The target is a 3'-5' exonuclease from Paraclostridium.

Target sequence: MKSILNDVVYLNIVTSGLNSNTSEIIEIAAIKVINNEVFKFNTLIRPYEEVPVSVFGTCKNLKQNDLDKAPTIYQIRNKFIDFIKDYPIICHDLKSKKCFLDKYILKIKD

Starting minibinder sequence: MKVDKEKILKKAEKSAENRQFKEILRMMIELLKLIKEEGDEALDELVEKEEEERDLDPENNISVFKFKKN

All structures and changes in binding described here are predictions from a computational model, not measurements.

## Round 1: E52→G

As a result of E52→G, predicted affinity increases. In a binder loop, E52 rests against the target's D110, whereas G52 forms a backbone-to-backbone hydrogen bond with it. The nearby binder residue E50 also gains a backbone hydrogen bond to the target's K109. Glycine reaches conformations that other residues find costly, which may let the loop align with the target chain. This variant becomes the parent sequence.

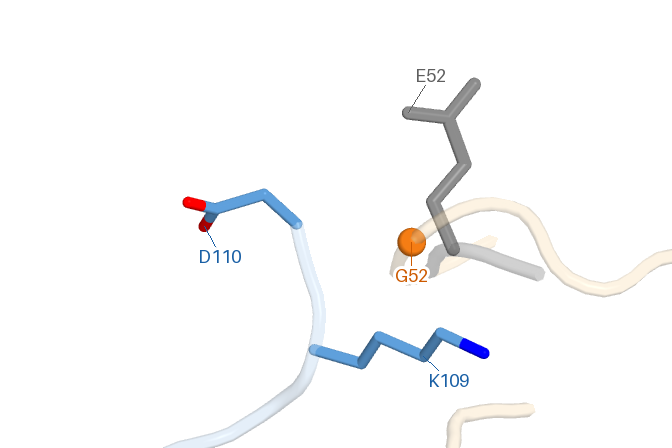
E52→G, with the old side chain in gray, the new residue in orange and the target's K109 and D110 in blue. Dashes in these pictures mark polar contacts in a single prediction; the text counts only contacts that most of the models share.

## Round 2: D4→S + L31→F

Against the parent sequence, D4→S + L31→F is predicted to bind worse. In binder helix 1, D4 has a backbone hydrogen bond to the target's N36, while S4 only grazes the target's S3. In helix 2, L31 sits against the target's I4 and I90, and F31 also reaches its L5 and Y10. The ring may crowd this patch, or the lost bond may matter; the two effects cannot be separated. Neither change is kept.

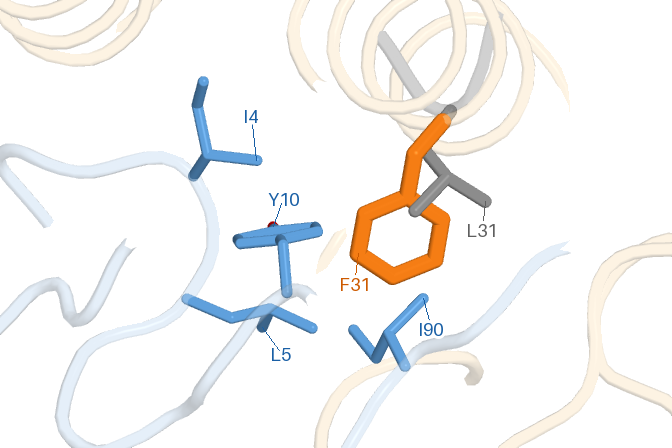
L31→F beside the target's I4, L5, Y10 and I90.

## Round 3: E23→K

Carrying E23→K, the binder forms a predicted interaction with the target that roughly matches that of the parent sequence. Both glutamate and lysine at this helix 2 position only brush the target's N12, which probably explains why reversing the charge matters little here. E23 stays.

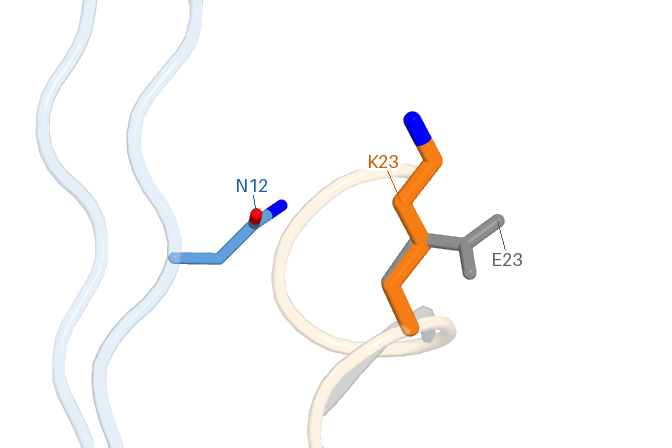
E23→K near the target's N12.

## Round 4: K7→R

With K7→R, predicted affinity holds about level. K7, in binder helix 1, has no lasting contact with the target, and arginine merely skims the target's N36. The change preserves the positive charge, adds almost no interface and is not retained.

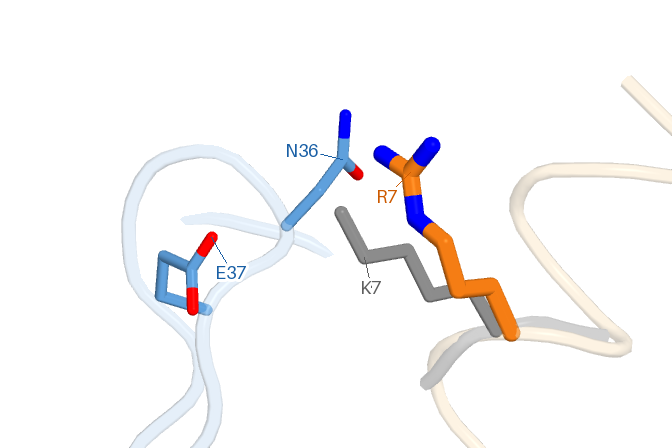
K7→R near the target's N36 and E37.

## Round 5: E53→A

Compared with the parent sequence, E53→A is computed to be roughly equivalent. The binder's loop residue E53 lies against the target's L94 and forms a salt bridge with its K98. Alanine loses the bridge and has only marginal contact with the target's L94 and K109. The ion pair may contribute little, as is common when water competes for the charges. The parent sequence keeps E53.

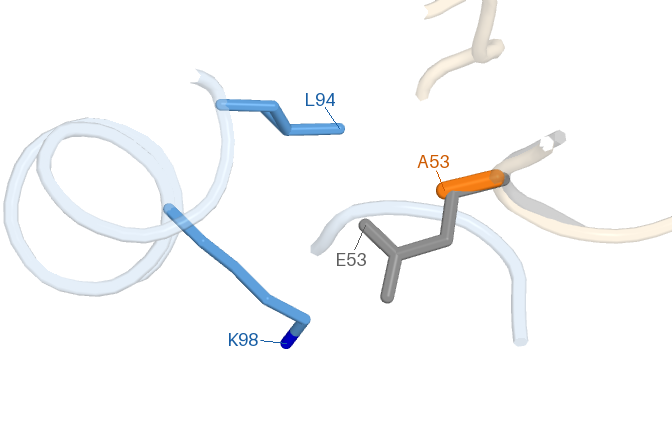
E53→A beside the target's L94 and K98.

## Round 6: Q20→L + F21→L

Carrying Q20→L + F21→L, the binder forms a predicted interaction that is stronger than that of the parent sequence. Both positions lie in binder helix 2. Q20 hydrogen-bonds to the target's N12 and touches its V14, E27 and A29. L20 keeps these partners, now with a backbone hydrogen bond to N12, and extends to the target's I13 and I28. L21 retains the phenylalanine's contacts with the target's A29 and I31 but gives up those with K40 and N42.

Neighboring binder residues also engage: N18 hydrogen-bonds to the target's E27, E23 bonds to its N12, and L25 meets its I31. The leucines plausibly seat the helix more snugly on the target's strands, although this round cannot divide the credit. Both enter the parent sequence, joining G52.

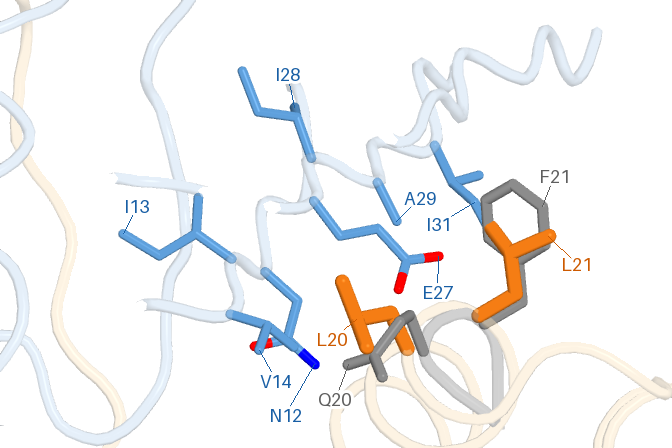
Q20→L + F21→L among the target's N12, I13, V14, E27, I28, A29 and I31.

## Round 7: F67→R

As a result of F67→R, predicted affinity decreases. F67, in the binder's C-terminal loop, nestles among the target's I84, I89, L101, I105, L106 and I108. Arginine touches the target's I81, I84 and L106 and forms a salt bridge with its D86, but leaves the rest of that hydrophobic cluster. The ion pair apparently cannot repay the loss of aromatic packing, and F67 stays.

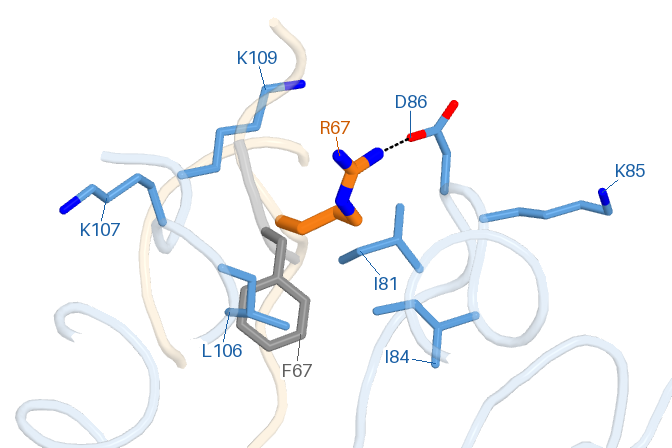
F67→R with the target's I81, I84, D86 and L106.

## Round 8: K11→E

Relative to the parent sequence, K11→E is predicted to bind worse. K11, in binder helix 1, has no stable target partner in the parent, whereas glutamate touches the target's V38 and hydrogen-bonds to its backbone. Meanwhile, the binder's L20 and L25 lose contact with the target's I28 and I31, respectively. The local gain may come at the expense of helix 2 packing. The change is discarded.

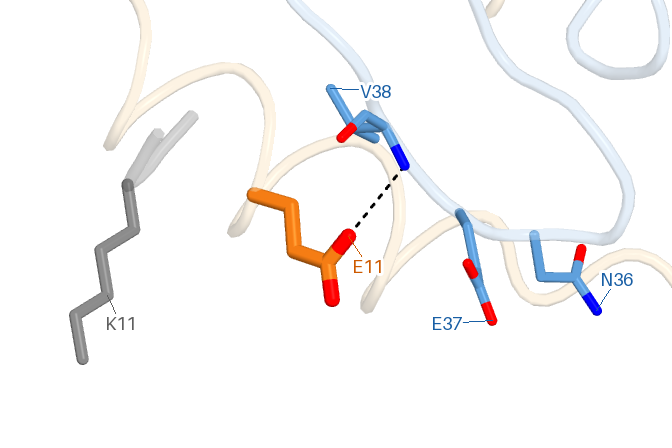
K11→E near the target's N36, E37 and V38, with the old binder superimposed on the new pose.

## Round 9: K11→E + E23→K

Carrying K11→E + E23→K, the binder forms a modelled interaction that is weaker than that of the parent sequence. E11 again bonds to the backbone of the target's V38, and the same helix 2 packing is lost. K23 also gives up the hydrogen bond that E23 now makes to the target's N12. Since K11→E is unfavorable alone, the lysine need not be responsible. Neither change is kept.

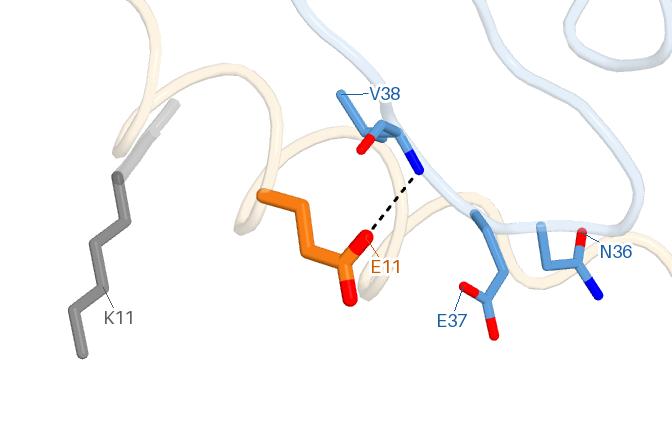
K11→E and the target's N36, E37 and V38, with the old binder overlaid on the new pose.

## Round 10: V47→T

As a result of V47→T, predicted affinity falls sharply. V47, in binder helix 3, rests on the target's P88; threonine leaves that proline and touches the target's I4 instead. Helix 2 also loses contact with the target's I28 and I31. Threonine resembles valine in shape but replaces a methyl group with a hydroxyl, so the large penalty suggests that this site needs a nonpolar surface. V47 stays.

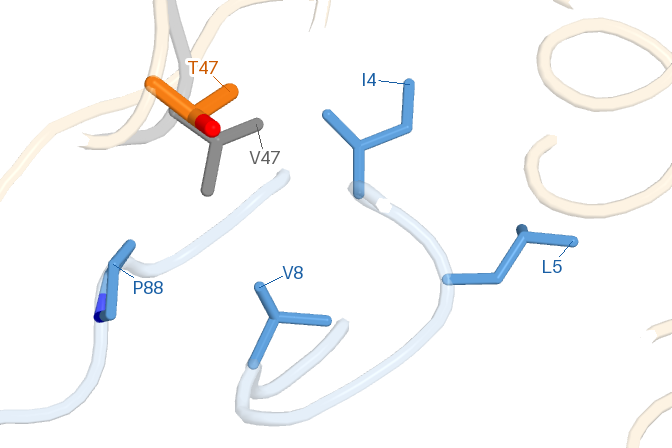
V47→T among the target's I4, L5, V8 and P88.

## Round 11: K36→E

Set against the parent sequence, K36→E is computed to bind worse. Neither residue at this helix 2 position makes a lasting target contact, so direct contacts do not explain the result. Farther away, the binder's N18, L20 and L25 lose their respective contacts with the target's E27, I28 and I31. These losses recur with unrelated changes and may say little about this one. The change is dropped.

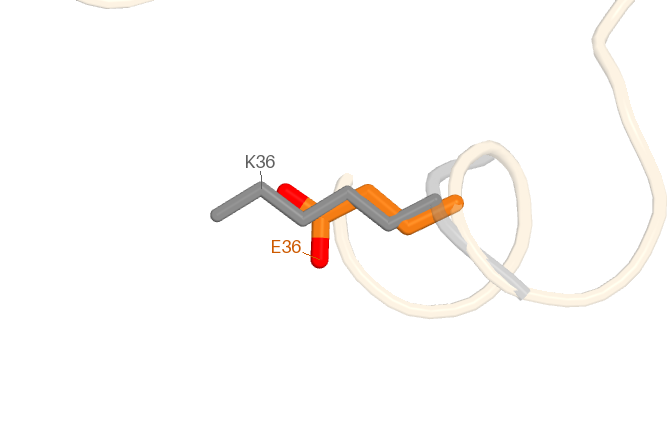
K36→E, with no target residue close enough to be drawn.

## Round 12: I62→M + F67→R

Carrying I62→M + F67→R, the binder is expected to hold the target more weakly than the parent sequence does. In binder strand 2, methionine turns the isoleucine's glancing contacts into packing against the target's I90 and H92. R67 pairs with the target's D86 and bonds to the backbone of its K85, but again abandons much of the hydrophobic cluster. Round 7 makes arginine the likely cause, while the methionine's own effect remains unknown. Both are discarded.

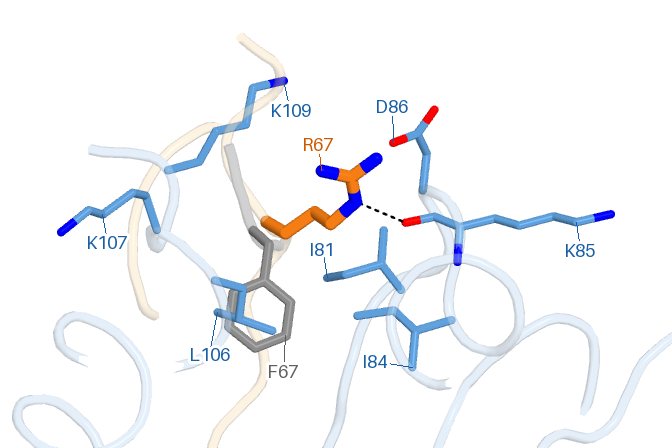
F67→R with the target's I81, I84, K85, D86 and L106.

## Round 13: L21→F + R54→E

As a result of L21→F + R54→E, predicted affinity decreases. Phenylalanine at binder position 21 regains the target's K40 and N42, but the neighboring L20 and L25 lose the target's I28 and I31. Position 54, in binder strand 1, has no persistent target contact with either side chain. The ring may disturb the seating of helix 2, though an effect of the charge reversal cannot be excluded. The parent sequence stands.

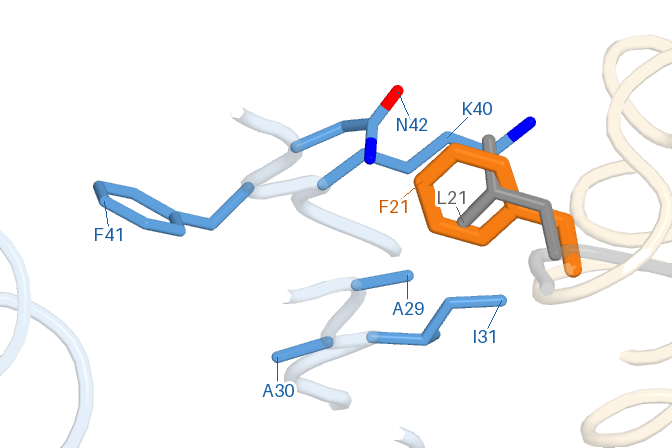
L21→F beside the target's A29, I31, K40 and N42.

## Round 14: L43→M

In comparison with the parent sequence, L43→M is predicted to bind worse. L43, in binder helix 3, has no steady hold on the target in the parent, while methionine reaches the target's I4. The recurring losses at the binder's N18, L20 and L25 appear again. The added contact brings no net benefit, and the local packing offers no clear reason why. L43 stays.

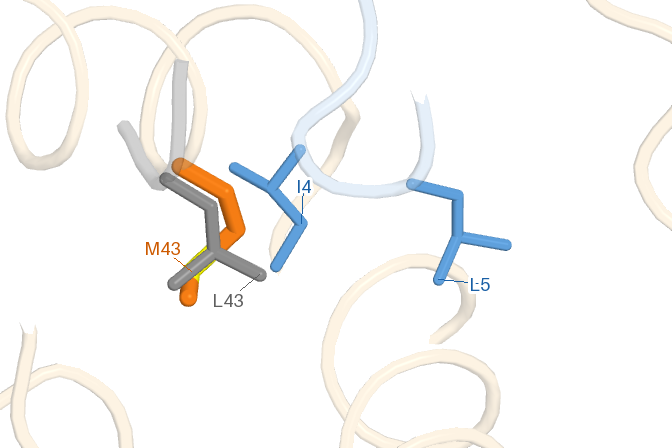
L43→M near the target's I4 and L5.

## Round 15: L20→Q

Carrying L20→Q, the binder forms a predicted interaction that is weaker than that of the parent sequence. Glutamine hydrogen-bonds to the target's N12 and touches its V14 and E27, but loses the leucine's packing against I13, I28 and A29. This reversion isolates one change from round 6: with L21 present, binder position 20 favors leucine, probably because its branched nonpolar side chain covers the target's strands more fully. L20 stays.

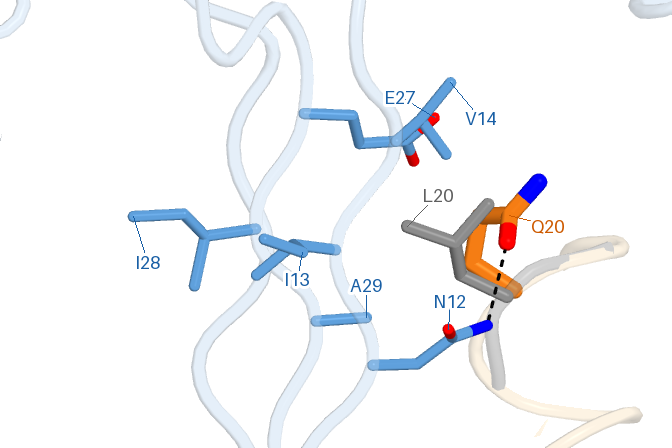
L20→Q among the target's N12, I13, V14, E27, I28 and A29.

## Round 16: L21→F + L43→M

As a result of L21→F + L43→M, computed affinity decreases. The binder's F21 again adds the target's K40 and N42, and M43 again meets the target's I4, while the binder's N18, L20 and L25 lose contacts. Because L43→M is unfavorable alone, this round does not establish a separate cost for phenylalanine. Neither change is kept.

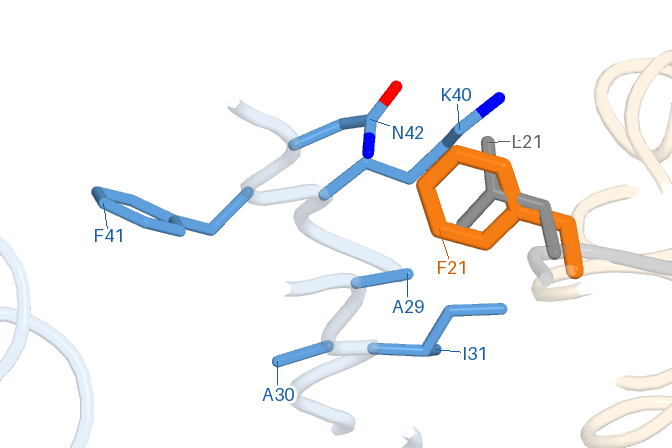
L21→F with the target's A29, I31, K40 and N42.

## Round 17: L21→S

Against the parent sequence, L21→S is predicted to bind worse. Serine hydrogen-bonds to the target's N42 but gives up the leucine's packing against the target's A29 and I31. The binder's N18 also loses its hydrogen bonds to the target's E27 and N42. A small polar side chain probably leaves the nonpolar patch poorly covered, and L21 stays.

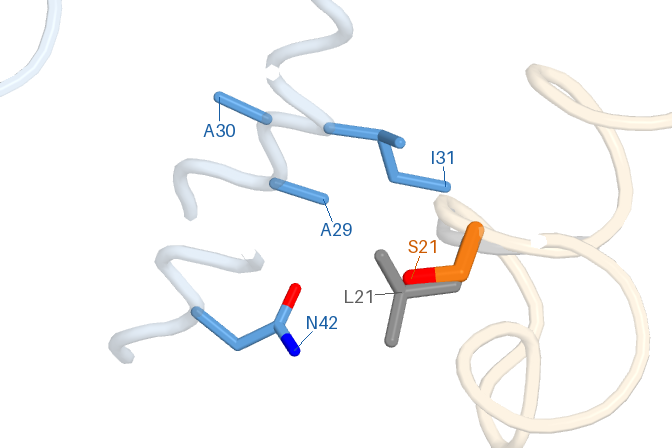
L21→S beside the target's A29, A30, I31 and N42.

## What the target wants from a binder

The best design is that of round 6, carrying Q20→L + F21→L + E52→G, and its predicted binding is far better than that of the starting design.

Final sequence: MKVDKEKILKKAEKSAENRLLKEILRMMIELLKLIKEEGDEALDELVEKEEGERDLDPENNISVFKFKKN

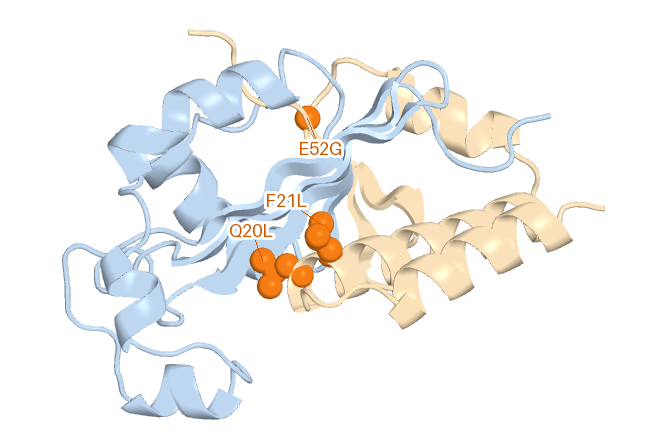
The final complex, with the target in pale blue, the binder in pale orange and the side chains that differ from the start as orange spheres.

The predictions favor a nonpolar face on binder helix 2, with leucines at positions 20 and 21 covering the target's strands around V14, A29 and I31. The binder's I24, M27, M28 and L31 continue that face toward the target's Y10 and I90, although none is tested alone. They also favor nonpolar valine at binder position 47 against the target's P88, and phenylalanine at 67 in the target's hydrophobic cluster around I84 and L106. Backbone hydrogen bonds complete the modelled interface: glycine is preferred to glutamate at binder position 52, beside the target's D110, and the binder's N61, S63 and F65 pair with the target's D93, C91 and I89.

The predictions argue against polar or charged replacements at binder positions 20, 21, 67 and especially 47, and also against glutamate at 11 or 36 and methionine at 43. Above all, they favor preserving the hydrophobic packing over trading it for a new hydrogen bond or salt bridge.